Engineer: The target is a protein-disulfide reductase DsbD domain-containing protein from Cyclobacterium, and its site consists mostly of loops. The binder is a 92-residue minibinder.

Target: MSCLPLNKIFIWCYILLLQGSVLAQTKDRRFIEFKDKPEFTISTGDEKHLSLSFIIKEGYHIQANRVNDENLLPSKLSFESAEGLIIGDPVYPQADEFRMEGVKEPLAVFGDTLEIQVPVKTTDTMKKQRFLIKGQLYYQPCDASKCYYPREFDFNLSIRVK

Starting binder: NRKNRRRLFIFRNGNRYRNYWFYIDPETGEPVLQVFTLILEPGLSDEEVKKEGLEYLEKHHNFKVDPKDVTVHPDSDKKSANAESRQELLEQ

Predicted starting complex, target first:
């Protein structure tokens, strides 16, 4: 049925474009998703903690930023540098304890909603401008019985200096 | 089929051998990375270390890896490397 009306063909092309994007995002979001905010704001010469929220899908958890076993792969949030912005070390919440099936030692994990505070500081002479900063969450997802291959969740952080 | 290829990566730190074993979960299609540590006698060759890891996998997890897909690495990342360096090696 390649002879469909033009609007159906148009929708099909849009679906293909969206499918490519959705498939990439769906694979990246099987375990977590980033809860977007429109844009953070900060004044020149100011310091602010930005609250980033990640939703961890039901039935999964991720290793915390500090692990109880040196063999485990801790979560790490990082950002590209940007001139004039000082992005400090992320502040992670207190980890939860999870007892994996057949494992004696409990895991330190994050589940449900993971809220990470990111200190950001601007210089006194900074111009009013907008930043689009690439961020990455390295994480290892697990379910009740096994841990999956670690992966990187890439996202953008929008900051407006006002 | 490289997508279904099972791997065993062994990182040597003295007499401790961190074994990472890898497969594609048939139910989810997602890559799985599991770990166990063996304490072995000093002075074992790489081939002896691979044999120990393979035997442990088969005995405790009923999991076979082709010997050609088993590699042994120094755990040189103790101080100067991070999880990202270990991740890069595992992705090979």
């Amino acid at each position: 049925m390649s002879c469909l009306p033009l609007n159906k063909i148009f929708i099909w092309c849009y679906i293909l474009l969206l499918q490519g994007s959705v498939l990439a995002q769906t694979k990246d979001r099987r375990f977590i998703e980033f809860k977007d905010k429109p844009e953070f704001t900060i004044s020149t010469g100011d310091e602010k903690h930005l609250s980033l929220s990640f939703i961890i899908k039901e039935g999964y958890h991720i290793q915390a930023n500090r692990v109880n076993d040196e063999n485990l792969l801790p979560s790490k949030l990082s950002f590209e540098s940007a001139e004039g912005l000082i992005i400090g070390d992320p502040v992670y919440p207190q980890a939860d304890e999870f007892r994996m099936e057949g494992v004696k030692e409990p895991l330190a994990v994050f589940g449900d909603t993971l809220e990470i505070q990111v200190p950001v500081k601007t210089t006194d002479t900074m111009k009013k401008q907008r930043f689009l900063i690439k961020g990455q969450l390295y994480y290892q997802p697990c379910d009740a019985s096994k841990c999956y291959y670690p992966r990187e969740f890439d996202f953008n952080l929008s900051i407006r200096v006002k | 089929n490289r997508k279904n290829r099972r791997r065993l990566f062994i990182f040597r730190n003295g007499n401790r051998y961190r074994n990472y074993w890898f497969y594609i979960d048939p139910e989810t299609g997602e890559p799985v990375l599991q770990v166990f540590t063996l304490i072995l006698e000093p002075g074992l060759s790489d081939e002896e270390v691979k044999k120990e890891g393979l035997e442990y996998l088969e005995k405790h997890h009923n999991f076979k890896v082709d010997p050609k897909d088993v590699t042994v690495h120094p755990d040189s990342d103790k101080k100067s490397a991070n999880a990202e360096s270990r991740q890069e090696l595992l992705e090979q």

How do they meet?

Analyst: Every complex here is a model and every outcome a prediction, with nothing measured. Binder strand 3 pairs its backbone with target C147 and Y149, while strands 2 and 3 also reach the target loop carrying E70 and N71.

Engineer: What does L90A do? Binder L90, in helix 2, has no consistent contact with the target.

Analyst: The mutant ranks lower than the start, and its placement is uncertain. The contacts don't explain this, though leucine may support the binder's own fold.

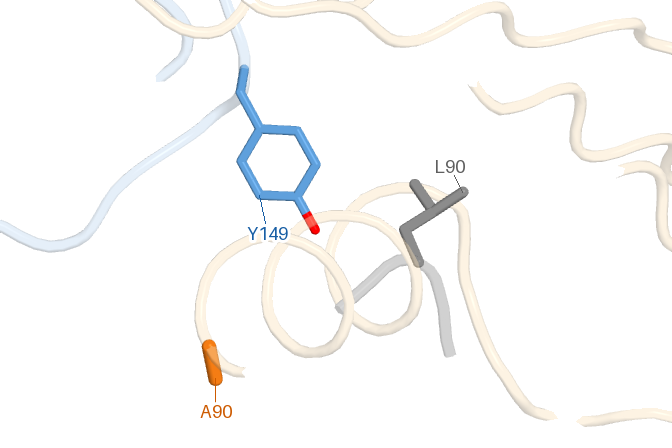
L90A is overlaid on the earlier pose, with the old side chain gray, the new one orange and target Y149 blue. Dashes in these pictures mark polar contacts in a single prediction; the text goes by what most predictions agree on, which may be fewer bonds.

Engineer: In strand 3, Q34 rests against target K146 and hydrogen-bonds to the backbone of target C147. What about Q34Y?

Analyst: It underperforms in silico. No reliable pose emerges, perhaps because a rigid ring fits poorly where the slimmer amide sits.

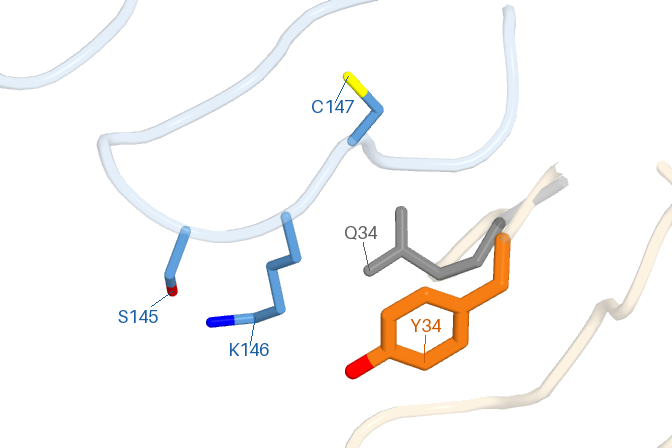
Q34Y is overlaid on the earlier pose beside target S145, K146 and C147.

Engineer: Its neighbour L33 pairs backbones with target C147 and lies against target Y149 and P150. How does L33Y fare?

Analyst: The predicted effect is negative. The model cannot place this mutant with confidence, and tyrosine may be too bulky here.

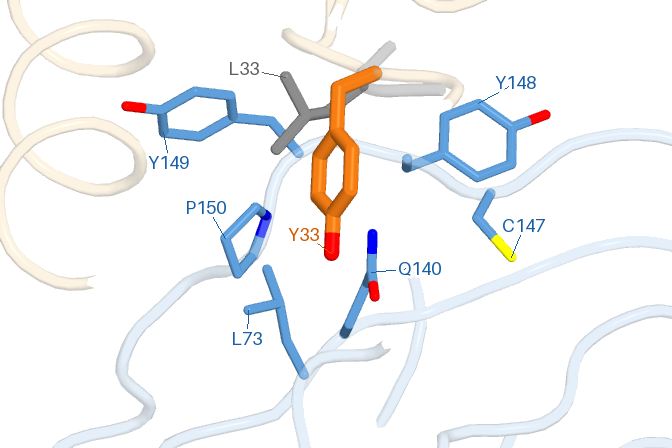
L33Y is overlaid on the earlier pose near target L73, C147, Y149 and P150.

Engineer: And V35G, which removes a strand 3 side chain touching target N71?

Analyst: It outperforms the start in silico and becomes the running best. Glycine only grazes N71, but binder Y20 now packs against that residue as binder R18 stops doing so, and binder T37 gains a hydrogen bond to target E70. Removing bulk plausibly lets the loop settle against the sheet.

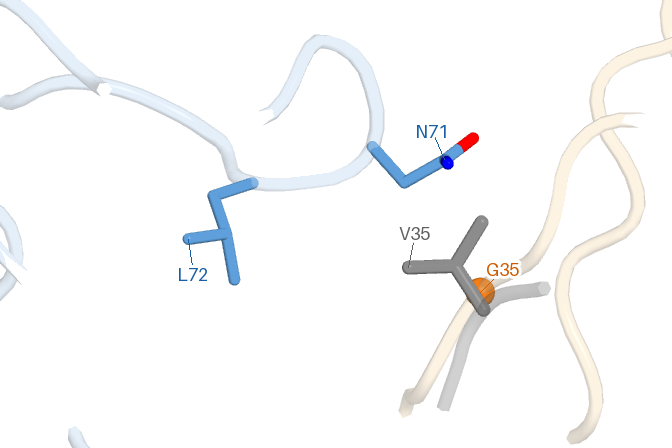
V35G is shown with target N71 and L72.

Engineer: In helix 2, N82 just brushes target L73 and Y149. What happens with N82L?

Analyst: The ranking is essentially unchanged, so asparagine stays. Leucine lies against Y149 and hydrogen-bonds to it through the backbone, but these contacts bring no evident benefit.

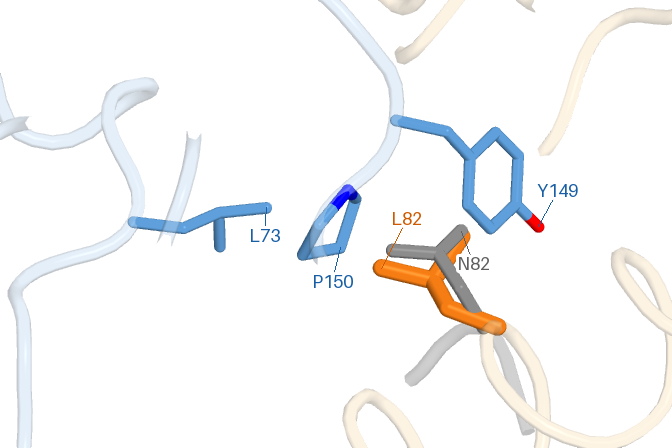
N82L is shown with target L73, Y149 and P150.

Engineer: In the running best, L33 touches target Y149, and its backbone bonds to target Q140 and C147. What of L33M?

Analyst: The predicted effect is neutral, and leucine is kept. Methionine retains the C147 pairing and contacts target L73, Y149 and P150. A flexible hydrophobic chain seems an adequate substitute.

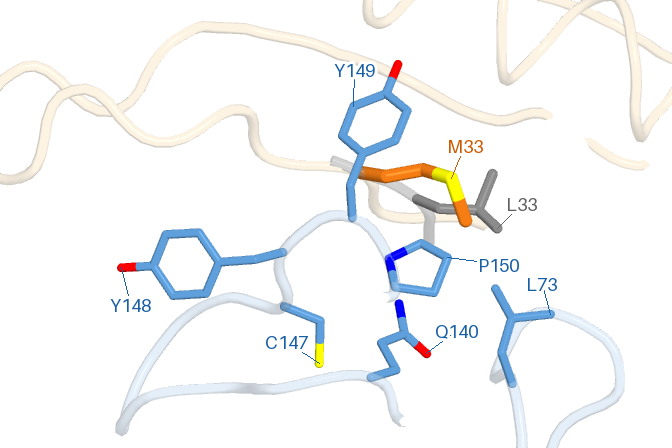
L33M appears among target L73, Q140, C147, Y149 and P150.

Engineer: V32, in strand 3, sits against target K146 and Y148. How does V32Y compare?

Analyst: It ranks far lower, with no dependable pose. The space beside those two side chains probably cannot take an aromatic ring.

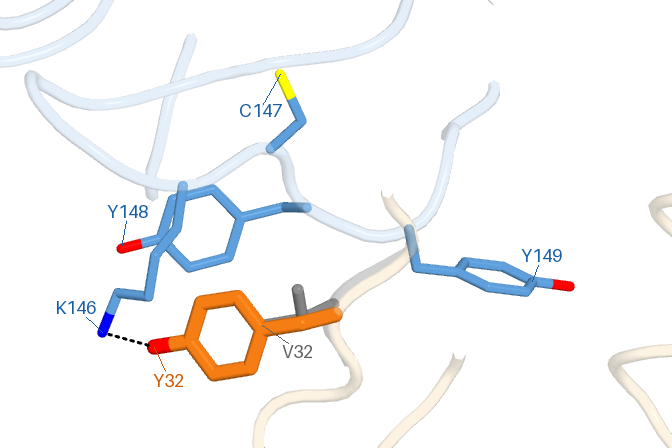
V32Y is shown with target K146, C147, Y148 and Y149.

Engineer: Binder Q34 now simply leans on target K146. What does Q34R give?

Analyst: It is predicted to destabilize the complex severely. Its placement is unresolved, but extra length and a positive charge beside the lysine are plausible causes.

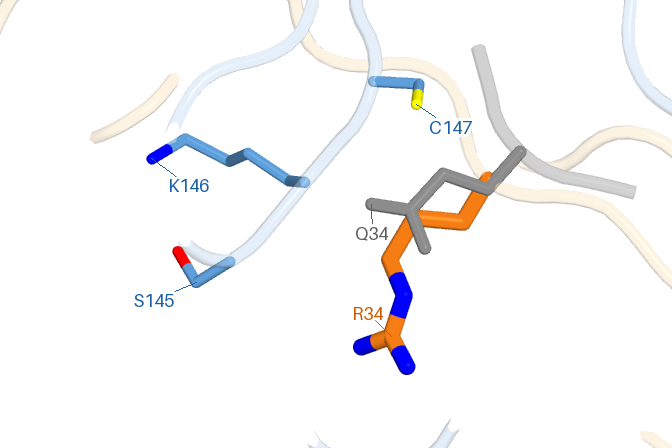
Q34R is overlaid on the earlier pose beside target S145, K146 and C147.

Engineer: F22, in strand 2, packs against target Y149. What about F22S?

Analyst: This mutant ranks higher, so F22S joins V35G in the running best. Serine still touches Y149 and adds a hydrogen bond to it, although binder L33 loses its bond to target Q140. A small hydroxyl-bearing residue may suit the partly polar tyrosine better than a second ring does.

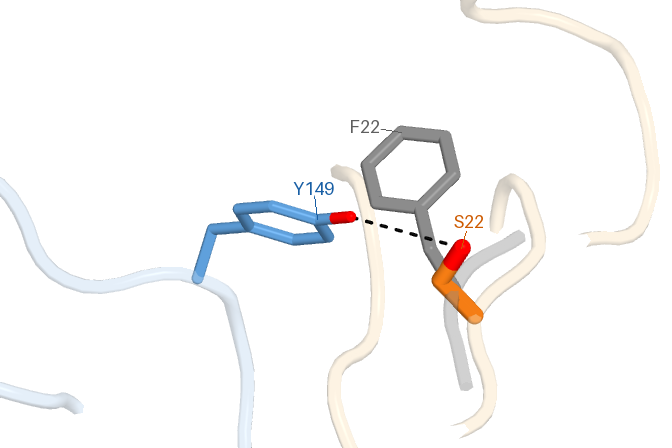
F22S is shown with target Y149.

Engineer: On the same strand, R18 lies against target E70. How does R18L do?

Analyst: The predicted effect is positive, and the mutation is carried forward. Leucine keeps the E70 contact, binder N13 gains a hydrogen bond to E70, and binder L33 regains its bond to target Q140. Arginine no longer shows its initial salt bridge at this stage, so a strand-compatible residue with less flexibility may supply the packing at lower cost.

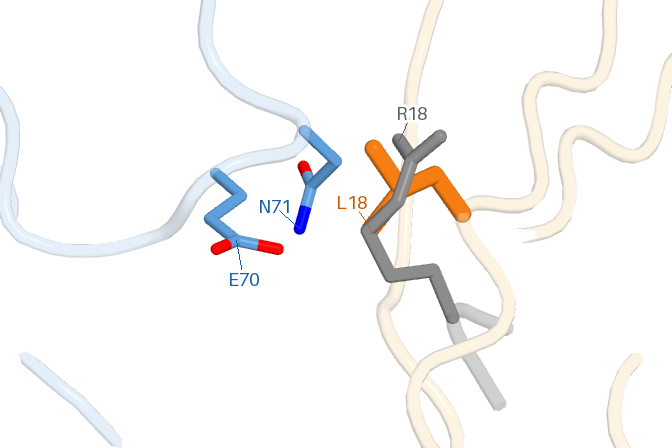
R18L is shown with target E70 and N71.

Engineer: T37, in strand 3, hydrogen-bonds to target D69 and N71. What follows from T37L?

Analyst: It underperforms in silico by a wide margin. Leucine makes neither bond and scarcely reaches target E70. Binder G35 gains a backbone bond to target N71, but binder N13 loses its bond to E70, and binder E84 its salt bridge with target K76. The threonine hydroxyl likely anchors this polar loop.

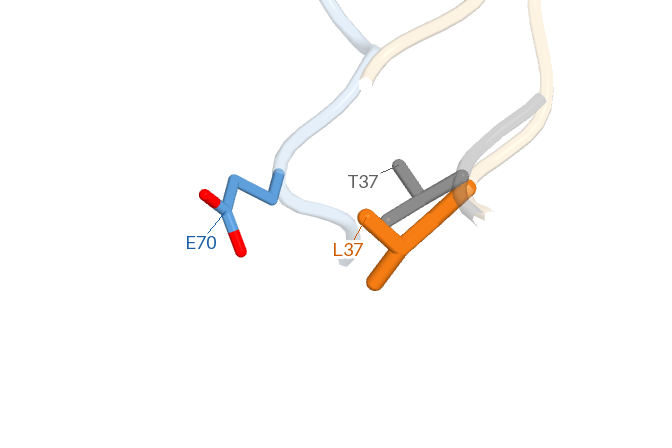
T37L is shown near target E70, with the old binder overlaid on the new pose.

Engineer: And Q34H, where the binder's glutamine still touches target K146?

Analyst: The predicted effect is strongly negative. Histidine keeps that contact, but the bonds from binder N13 to target E70 and binder L33 to target Q140 disappear. Together with tyrosine and arginine, this suggests a preference for a slim, neutral amide.

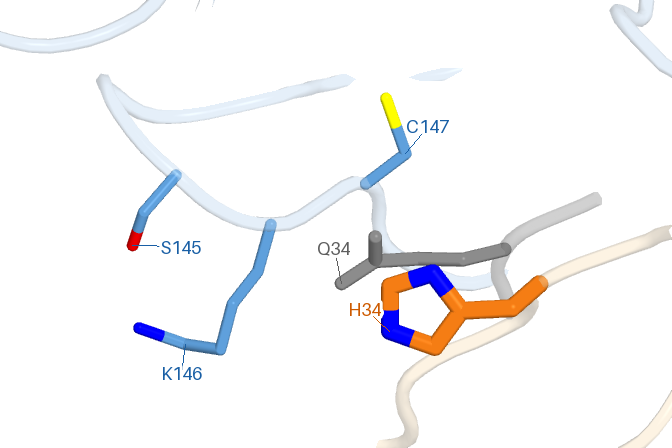
Q34H is shown with target S145, K146 and C147.

Engineer: What about L33I? The binder's leucine contacts target Y149 and makes backbone bonds to target Q140 and C147.

Analyst: It ranks far lower than the running best. The C147 pairing and Y149 contact survive, but the Q140 bond goes, as does binder N13's bond to target E70. New contacts from binder T28 to target R30 and binder T37 to E70 don't compensate. Since methionine is tolerated, branching next to the backbone may be the problem.

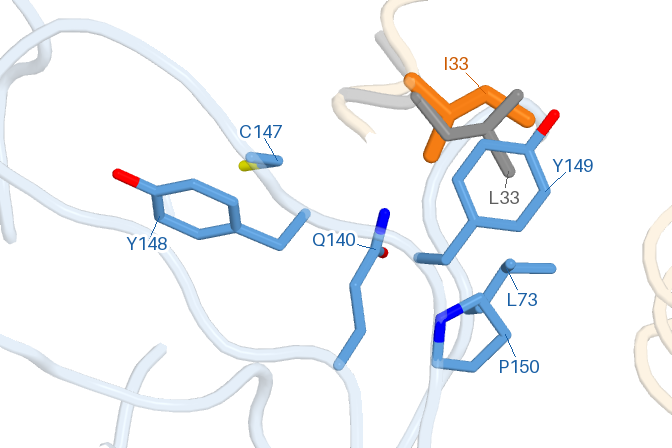
L33I appears among target L73, Q140, C147, Y149 and P150.

Engineer: V32A shortens the binder side chain resting on target K146 and Y148. What is the result?

Analyst: It is predicted to destabilize the complex greatly, and no trustworthy pose remains. With tyrosine also disfavored, size appears to matter in both directions, and alanine also favors strands less than valine does.

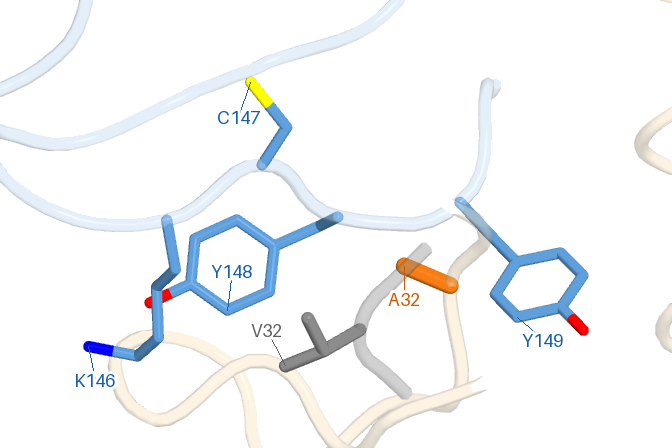
V32A is overlaid on the earlier pose near target K146 and Y148.

Engineer: Binder N82 now has no persistent target contact. What does N82L do in this background?

Analyst: It outperforms the running best in silico and is kept. Leucine only skims target L73 and Y149, but the pose shifts. Binder K79 meets target Y138 and forms a salt bridge with target E152, while binder S85 hydrogen-bonds to Y149. Binder N13 and R86 lose their bonds to target E70, and binder E84 its bridge to target K76. The gain may come from reseating helix 2. Because the same mutation is neutral earlier, it apparently depends on F22S, R18L or both.

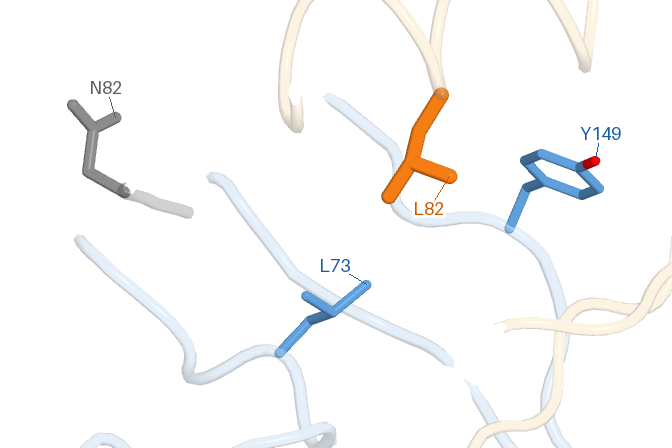
N82L is shown near target L73 and Y149, with the old binder overlaid on the new pose.

Engineer: Which design is best overall?

Analyst: The one combining V35G, F22S, R18L and N82L ranks far higher than the start, and its interface is predicted with confidence.

Final binder: NRKNRRRLFIFRNGNRYLNYWSYIDPETGEPVLQGFTLILEPGLSDEEVKKEGLEYLEKHHNFKVDPKDVTVHPDSDKKSALAESRQELLEQ

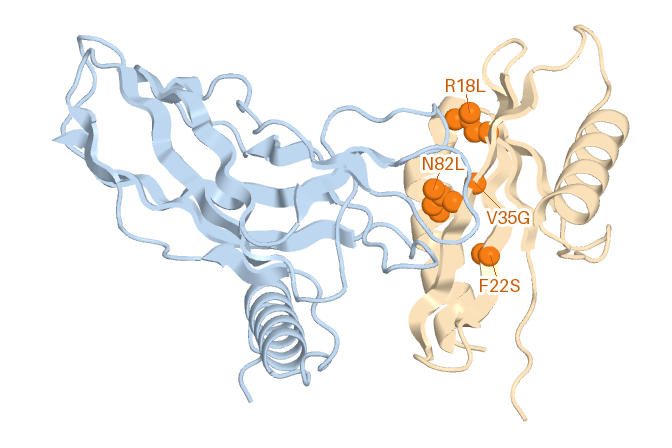
The final complex shows the target in pale blue and the binder in pale orange, with side chains that differ from the start as orange spheres.

Engineer: So what does this target want from a binder?

Analyst: The predictions favor a strand that pairs with target Y149 and C147 through binder P31 and L33. Along it, they prefer valine at 32, leucine or methionine at 33, glutamine at 34, glycine over valine at 35, and threonine at 37 to bond with target D69 and N71. On binder strand 2, they favor leucine at 18 and a small polar serine at 22. With those present, leucine at 82 is favored too, with helix 2 lying against target Y149.

Modeled salt bridges from binder R16, D25 and E30 to target E70, K146 and R151, respectively, flank this core, though no mutant tests them. In the binder, the predictions argue against rings at 32 to 34, alanine at 32, isoleucine at 33, arginine at 34, leucine at 37, and trimming L90 to alanine, even though that leucine makes no steady target contact.